The target is an IclR family transcriptional regulator from Burkholderiaceae.

Target sequence: MEFMVKKSTDNKAPSEERADDARSGIQVIRRAVTVLRMLAGRGQNGLSLGEIAAGVNLPRSTVQRIVGALEEEGMAAQAMSGGFCLGPTVGVLARGMGADPVDAFHSEMTELHATLNESVILNTIADGRVLVLEVLSSTKPLRVVLPKVLEVDLLTSAPGKAILAILAEDVREAAIAAAGSPFDRTDLLAELEETRRAGYAIEEDVPYEGISALAIALPMAGKPYAITVALPTGRFAAERAVIADALLASAATLARRLSGMRN

Starting nanobody (VHH), with residues numbered sequentially along each chain: QVQLVESGGGLVQPGGRLRLSCAASGFAFILWDMQWYRQSPGTERELVAAISNGGDDIDYGDSVKGRFTISRDNAKTTVYLEMNSLKPEDTATYYCSATRFSAEYWGRGTQVTVSS

Backbone model:
């Protein structure tokens, strides 16, 4: 209804908010994950409650409750420097994953970044959205800098389309339904078929004006991932073919290296 | 326009040899696993041989092990089936296919007939 349009501080009737909020998922979990990502980016130096509150645009008291709950579970801890950092439970949970997707893709991402000097991003999907897992930023003066939002549109982004193209039909349809945004089915399906044929997906000025990208997708340990190269649209025509060739070579290399992890 | 075009089929005597080729075009061949299938009238299509995109992982149907060899040439975007010690039971239409995740492409097939 009106979620893109208004501040949640309006005193709406609870029943109307509930219908729109169902698409947002569980807000406190999203906020907790955003806090954890901020703590991870700071490393062992830590962040104060005030710094966290500014970064997530929430009242300090709300952040204090979230951080307190995270600390209680061992997901956050007090840093030696006097702020908060990641807690030891994060390490315990990470060992339960088995293969770490950032580690598994790291050498190919580093090689792409060194060769192309454009921003290289590792993505996955959850709940109808594309998540950013890792970024190697370009050093060029004009470059793509990721927004603070950790999520990217599934149906229009290069990583979203690359992942959708490799999913089985029932899994793909569930992801599209979870995204919940309007789309032209004929156009999307044609774009996904071209992505399958070419081996990579493209975005140009959509979802973000001035940004273009190419992406490949591969599974690891039964979950889909994408490697995305993002650049200003002004360079796209000149660099597109070189980037596509590099991504296709990486896709072939990763398919061989990750074959023992496909299941 | 994706195409898989089989060739090399024909009539051969029992114990003979054939080499099938499948020329691929219109897609990123190096990313795709390739297979040969066959089908006789009134039967289900059966896997003959499969080769991974890198060429390292190869599988054969039980009835053709030791007699048939699959290979691929990524530079020529072509997959091959070397068929030795052919038997009348090998008489079928042979199909080339390409798979990647849940996606697949199929050729139109080439006839192999083994008879005296």
């Amino acid at each position: 209804m009106e979620f893109m349009v208004k501040k949640s501080t309006d005193n709406k009737a609870p029943s109307e908010e509930r219908a729109d909020d169902a698409r947002s998922g569980i807000q406190v979990i999203r906020r907790a994950v955003t806090v954890l990502r901020m703590l991870a980016g700071r490393g062992q130096n830590g962040l104060s409650l005030g710094e966290i509150a500014a970064g997530v645009n929430l009242p300090r008291s709300t952040v204090q409750r979230i951080v307190g709950a995270l600390e209680e579970e061992g997901m956050a801890a007090q840093a030696m420097s006097g702020g908060f950092c990641l807690g030891p439970t994060v390490g315990v949970l990470a060992r339960g994953m088995g293969a770490d997707p950032v580690d598994a893709f790291h050498s190919e991402m580093t090689e792409l970044h060194a060769t192309l000097n454009e921003s290289v991003i590792l993505n996955t999907i959850a709940d109808g959205r594309v998540l950013v897992l890792e970024v190697l930023s370009s050093t060029k003066p004009l470059r793509v800098v990721l927004p603070k939002v950790l999520e990217v549109d599934l149906l229009t982004s290069a990583p979203g389309k690359a992942i959708l193209a490799i999913l089985a039909e029932d899994v793909r349809e569930a992801a599209i339904a979870a995204a919940g945004s309007p789309f032209d089915r004929t156009d999307l399906l044609a774009e996904l078929e071209e992505t399958r044929r070419a081996g990579y997906a493209i975005e140009e000025d959509v979802p973000y004006e001035g940004i273009s990208a190419l992406a490949i997708a591969l599974p690891m340990a039964g979950k889909p991932y994408a490697i995305t190269v993002a650049l200003p649209t002004g360079r796209f025509a000149a660099e597109r073919a070189v980037i596509a060739d590099a991504l296709l070579a990486s896709a072939a290399t990763l398919a061989r290296r990750l074959s023992g992890m496909r299941n | 326009q994706v195409q898989l075009v089989e060739s090399g089929g024909g009539l051969v005597q029992p114990g003979g040899r054939l080499r099938l080729s499948c020329a691929a075009s219109g897609f990123a061949f190096i990313l795709w696993d390739m297979q040969w299938y066959r089908q006789s009238p009134g039967t289900e299509r059966e896997l003959v041989a499969a080769i991974s995109n890198g060429g390292d992982d190869i599988d054969y149907g039980d009835s053709v092990k030791g007699r048939f060899t699959i290979s691929r040439d990524n530079a020529k975007t072509t997959v091959y089936l070397e068929m030795n010690s052919l038997k009348p039971e090998d008489t079928a239409t042979y199909y080339c296919s390409a798979t990647r995740f849940s996606a697949e492409y199929w050729g139109r097939g080439t006839q192999v007939t083994v008879s005296s």

All structures and binding effects here are computed predictions, and none has been checked by experiment.

Round 1 makes the change L31D in CDR1, and the result is a much poorer predicted binder. Leu31 rests against target Gly199, Ala251 and Ala252, whereas the Asp31 variant cannot be placed reliably on the target. Those small nonpolar residues offer little to compensate a buried carboxylate, which probably explains the loss. The starting design remains the current lead.

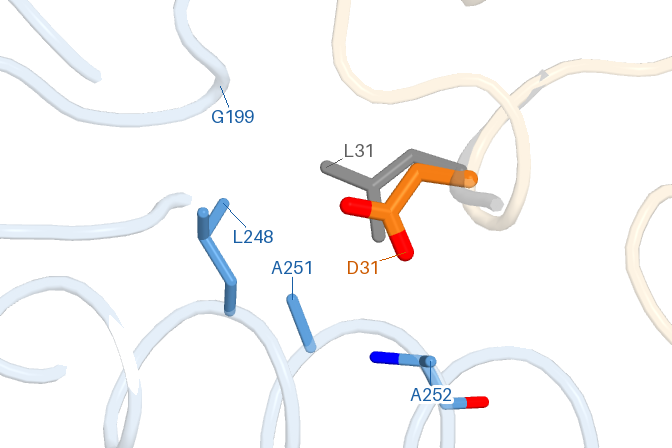
L31D laid onto the earlier pose, with the old side chain gray, the new one orange, and target Gly199, Leu248, Ala251 and Ala252 blue. Here and below, any dashes link polar atoms that lie close in one sampled model; the description keeps to bonds found in a majority of the models.

Round 2 tries D56T in CDR2, and predicted affinity is lower. Asp56 only grazes target Arg256, and Thr56 keeps no consistent contact with the target. Opposite charges attract even without close packing, so the acid may contribute more than its light contact suggests. Asp56 stays.

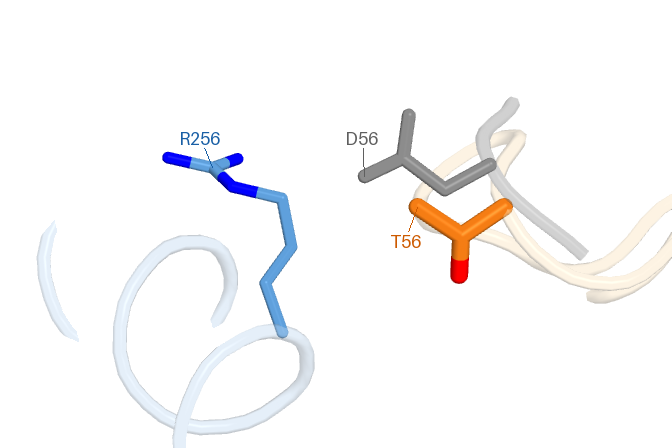
D56T, shown with target Arg256.

With G54S in round 3, also in CDR2, the modelled interaction is essentially unchanged. Gly54 brushes target Arg256, and the serine side chain settles against it. The added contact brings no evident benefit, so the change is not carried forward.

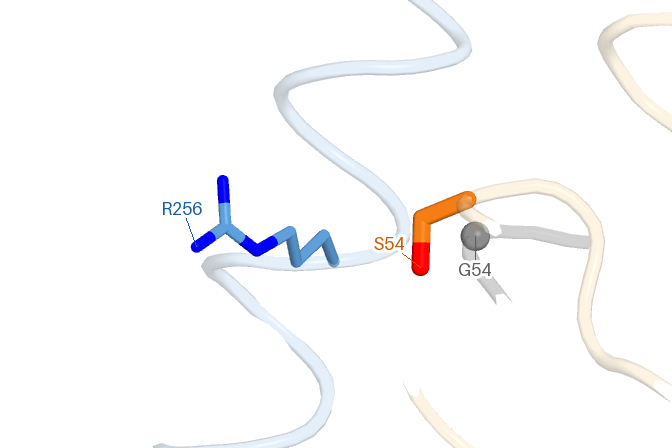
G54S beside target Arg256.

Round 4 introduces R100Y in CDR3 and gives a better predicted binder. Arg100 makes only glancing contact with target Ile166 and Ala217. Tyr100 packs against target Ile166 and Pro219 and hydrogen bonds to the backbone of Ala217. An aromatic ring likely suits this nonpolar patch better than a charged group does, and tyrosine can still satisfy an exposed backbone group.

The pose also shifts. Binder Ala28 gains a backbone-to-backbone hydrogen bond with target Arg196, and binder Phe101 picks up target Leu167 and Gly222. In exchange, binder Val2 and Phe27 stop packing against target Arg197, and binder Tyr105 loses its hydrogen bond to target Glu193. The gain may therefore reflect the whole rearrangement. The R100Y variant becomes the current lead.

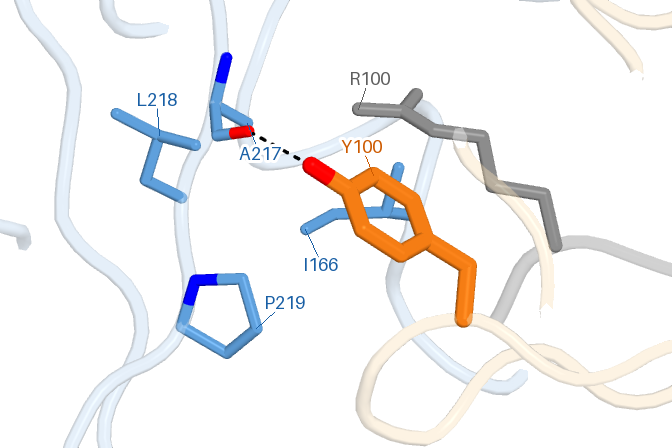
R100Y among target Ile166, Ala217, Leu218 and Pro219.

In round 5, G26P in CDR1, the modelled interaction gets weaker. Gly26 lightly touches target Glu193, Arg196 and Arg197, and Pro26 retains only the faint contact with Arg197. Elsewhere, binder Gln1 and Val2 engage target Glu193, and binder Phe27 returns to target Arg197. However, the hydrogen bonds from binder Ala28 and Tyr105 to target Arg196 disappear, as does the one from binder Ser102 to the backbone of target Ala168. Proline's restricted backbone may reshape the loop and force an unfavorable trade. The change is dropped.

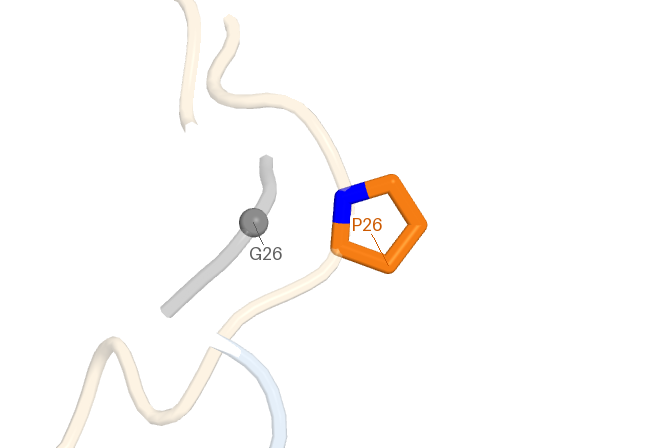
G26P, with the old binder laid onto the new pose and no target residue near enough to draw.

Round 6 tests G26L at the same position, and predicted affinity is much lower than for the current lead. In place of glycine's light contacts, there is no dependable pose to inspect. Since both proline and leucine lose ground, the loop may need a backbone shape that glycine adopts most easily. Gly26 is kept.

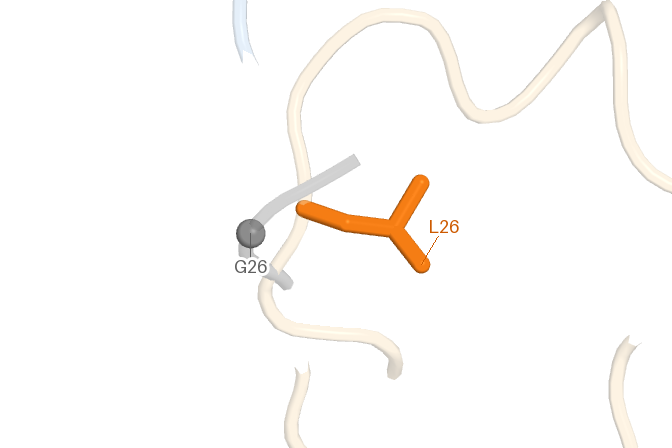
G26L laid onto the earlier pose, with no target residue close enough to show.

Round 7 brings S102F in CDR3, which makes a far poorer predicted binder. Ser102 hydrogen bonds to the backbone of target Ala168, while the Phe102 variant finds no convincing placement. Phenylalanine removes the hydroxyl and adds a large ring where the loop approaches the target's main chain, so crowding is a plausible cause. The current lead stands.

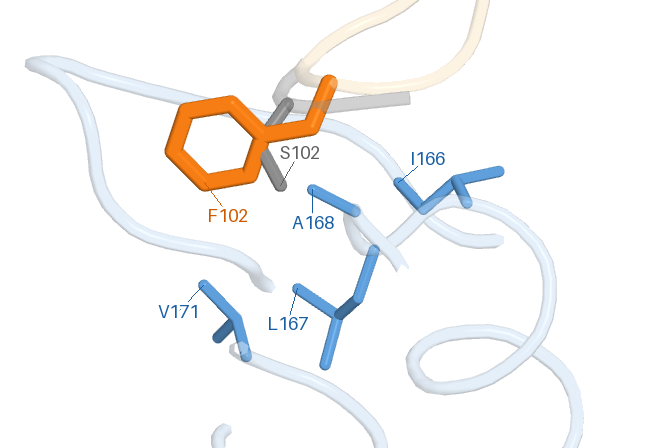
S102F near target Ile166, Leu167, Ala168 and Val171.

Round 8 tries S102G, and the modelled interaction gets stronger. The serine's bond to target Ala168 gives way to a backbone-to-backbone hydrogen bond between binder Gly102 and target Ile166. Having no side chain probably lets the loop lie close enough, or bend far enough, to pair main chains. The current lead now carries R100Y and S102G.

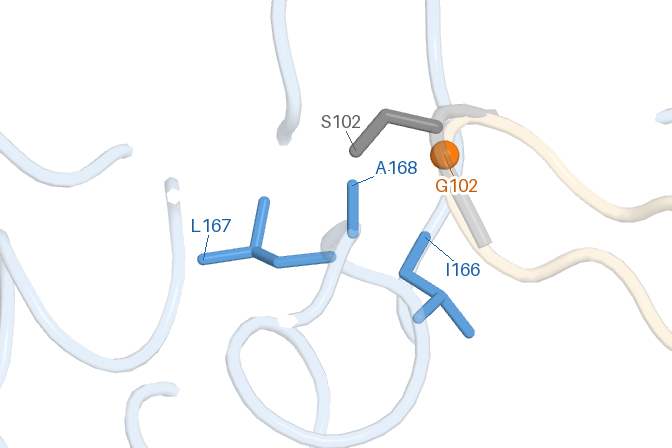
S102G alongside target Ile166, Leu167 and Ala168.

The change in round 9 is E104D in CDR3, and predicted affinity is far lower. Neither Glu104 nor Asp104 holds a lasting contact with the target, yet the pose moves. Binder Ala28 loses its backbone bond to target Arg196, binder Tyr100 leaves target Pro219, and binder Phe101 leaves target Leu167, while binder Phe27 regains target Arg197. Direct contacts do not explain why shortening this side chain moves the binder, though an effect on the shape of CDR3 is possible. Glu104 stays.

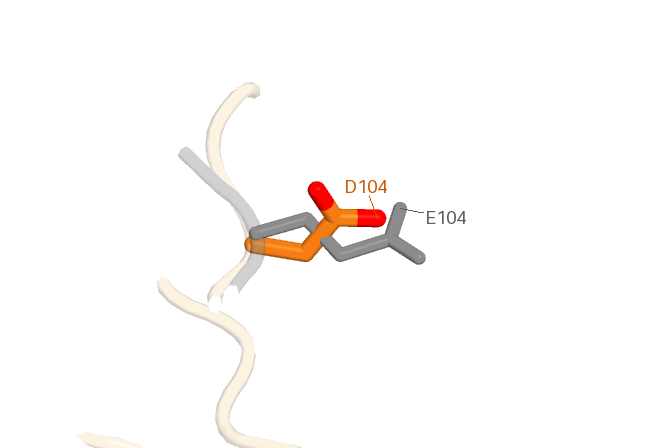
E104D, with the old binder laid onto the new pose and no target residue within drawing range.

Round 10 makes F101L, and the modelled interaction gets much weaker. Phe101 nestles among target Ile166, Leu167, Pro219, Gly222, Lys223 and Pro224, but with Leu101 no trustworthy pose emerges. Leucine is also hydrophobic, so the likely requirement is the size and flat face of the ring, which spans two separate stretches of the target chain. Phe101 is retained.

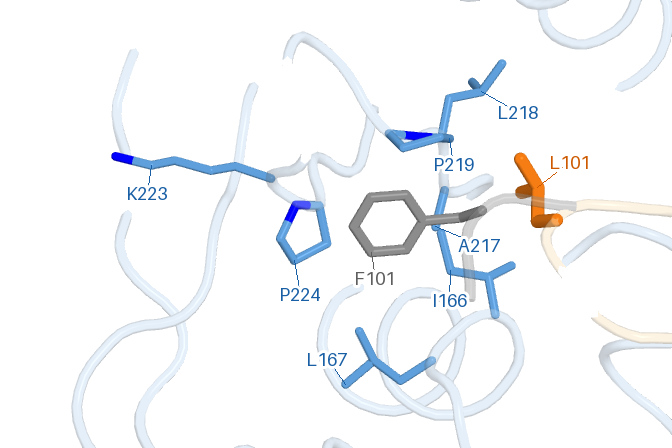
F101L surrounded by target Ile166, Leu167, Ala217, Leu218, Pro219, Lys223 and Pro224.

Y100I, in round 11, yields a much poorer predicted binder. Ile100 still lies against target Ile166, but it lacks tyrosine's packing with target Pro219 and the hydrogen bond to the Ala217 backbone. Taken with the original arginine, this suggests that neither length nor hydrophobicity is enough alone, and that the site favors a ring with a polar tip. The current lead keeps Tyr100.

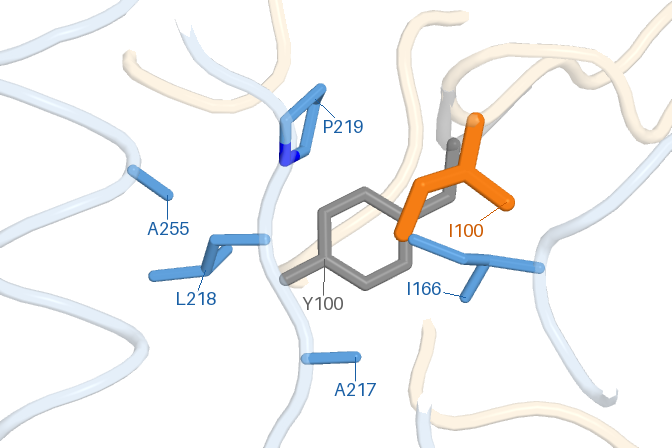
Y100I with target Ile166, Ala217, Leu218, Pro219 and Ala255.

Round 12 repeats G54S, now on the current lead with R100Y and S102G, and predicted affinity is about the same. As before, serine turns a faint contact with target Arg256 into closer packing. That contact appears to add little in either background, and Gly54 remains.

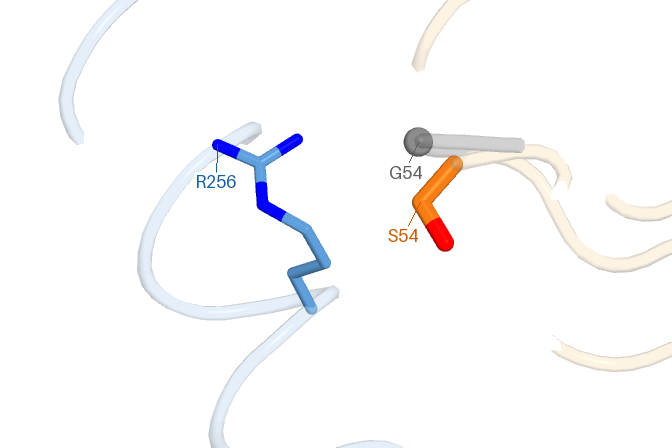
G54S next to target Arg256.

Round 13 puts N53F into CDR2, and the modelled interaction gets far weaker. Asn53 skims target Ala252 and Ala255, while Phe53 presses against target Ala255 and Arg262. The new packing does not account for the drop. The ring may be awkward to accommodate, or asparagine may help shape the CDR2 turn. The change is discarded.

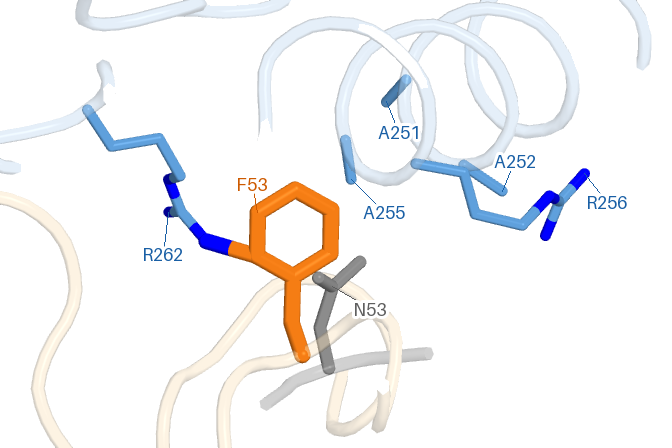
N53F facing target Ala251, Ala252, Ala255, Arg256 and Arg262.

With G102V in round 14, predicted affinity is much lower. Val102 contacts target Ala168 and Arg196 in place of glycine's backbone bond to target Ile166, and the pose shifts. Binder Tyr100 moves onto target Arg196 and gives up Ala217 and Pro219. Binder Ala28 loses its bond to target Arg196, while binder Val2 and Gly26 engage target Arg197. Glycine outperforms serine here, and both valine and phenylalanine fare badly, which points to very little room for a side chain. Gly102 stays.

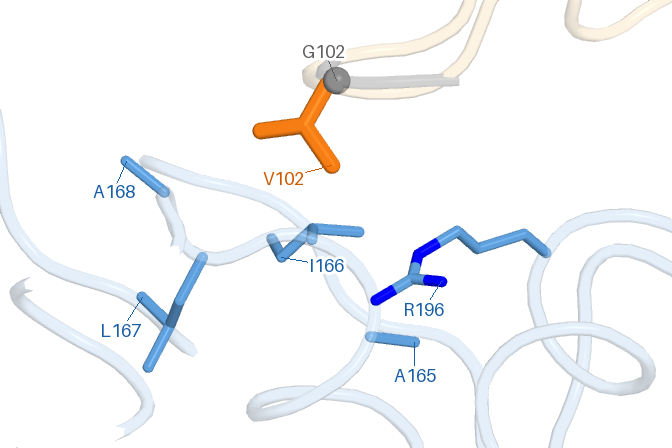
G102V, with the old binder laid onto the new pose near target Ala165, Ile166, Leu167, Ala168 and Arg196.

Round 15 tests D56E and gives a comparable predicted binder. In the current lead, Asp56 forms a salt bridge with target Arg256, whereas Glu56 packs against that arginine. Because glutamate is tolerated and threonine was unfavorable in the starting design, a nearby negative charge may matter more than exact salt bridge geometry. Asp56 is kept.

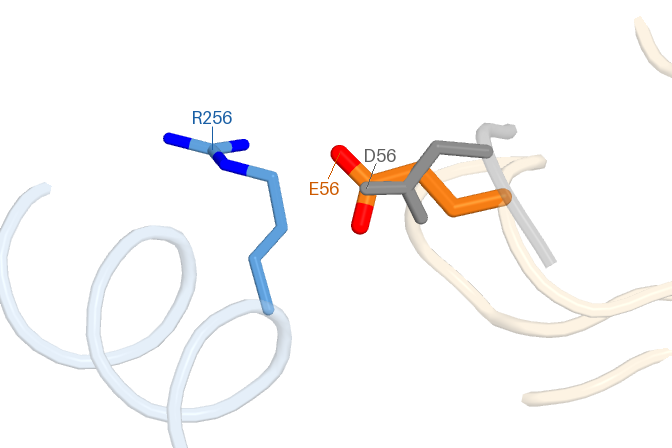
D56E beside target Arg256.

The best design overall is the one from round 8, carrying R100Y and S102G. It is a much better predicted binder than the starting nanobody, although its interface is modelled with only moderate confidence.

Final sequence: QVQLVESGGGLVQPGGRLRLSCAASGFAFILWDMQWYRQSPGTERELVAAISNGGDDIDYGDSVKGRFTISRDNAKTTVYLEMNSLKPEDTATYYCSATYFGAEYWGRGTQVTVSS

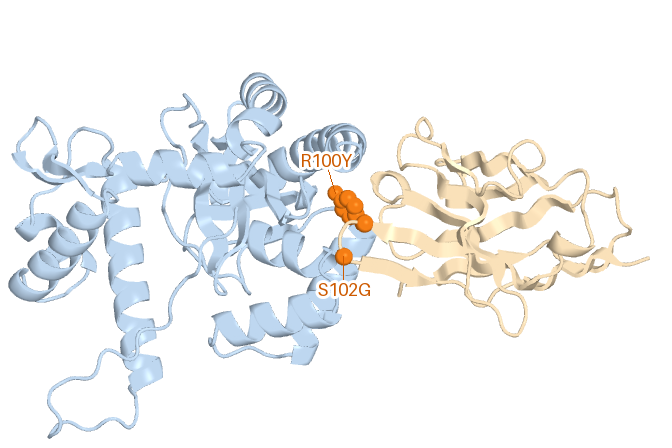
The whole final complex, with the target pale blue, the binder pale orange, and the changes R100Y and S102G as orange spheres.

Against this target, the predictions favor an interface built around CDR3. They prefer tyrosine at binder position 100, covering target Ile166 and Pro219 and reaching the Ala217 backbone, and phenylalanine at 101, bridging target Ile166 and Leu167 to the stretch from Pro219 to Pro224. Glycine does best at 102, where it and binder Ala103 both form main-chain hydrogen bonds with target Ile166. Binder Tyr105 adds packing and a hydrogen bond at target Arg196.

Around that core, binder Ala28 pairs with the backbone of target Arg196 and Arg197, though it, Ala103 and Tyr105 are never varied. The models also favor nonpolar Leu31 on the binder against target Ala251, and an acidic side chain at binder position 56 near target Arg256. Binder position 54 accepts either glycine or serine.

On the binder, the predictions argue against an acid at 31, aliphatic replacements for the rings at 100 and 101, bulk at 53 or 102, and replacing Gly26. They also favor leaving Glu104 alone, since even a conservative change at a residue with no stable target contact can unsettle the modelled pose.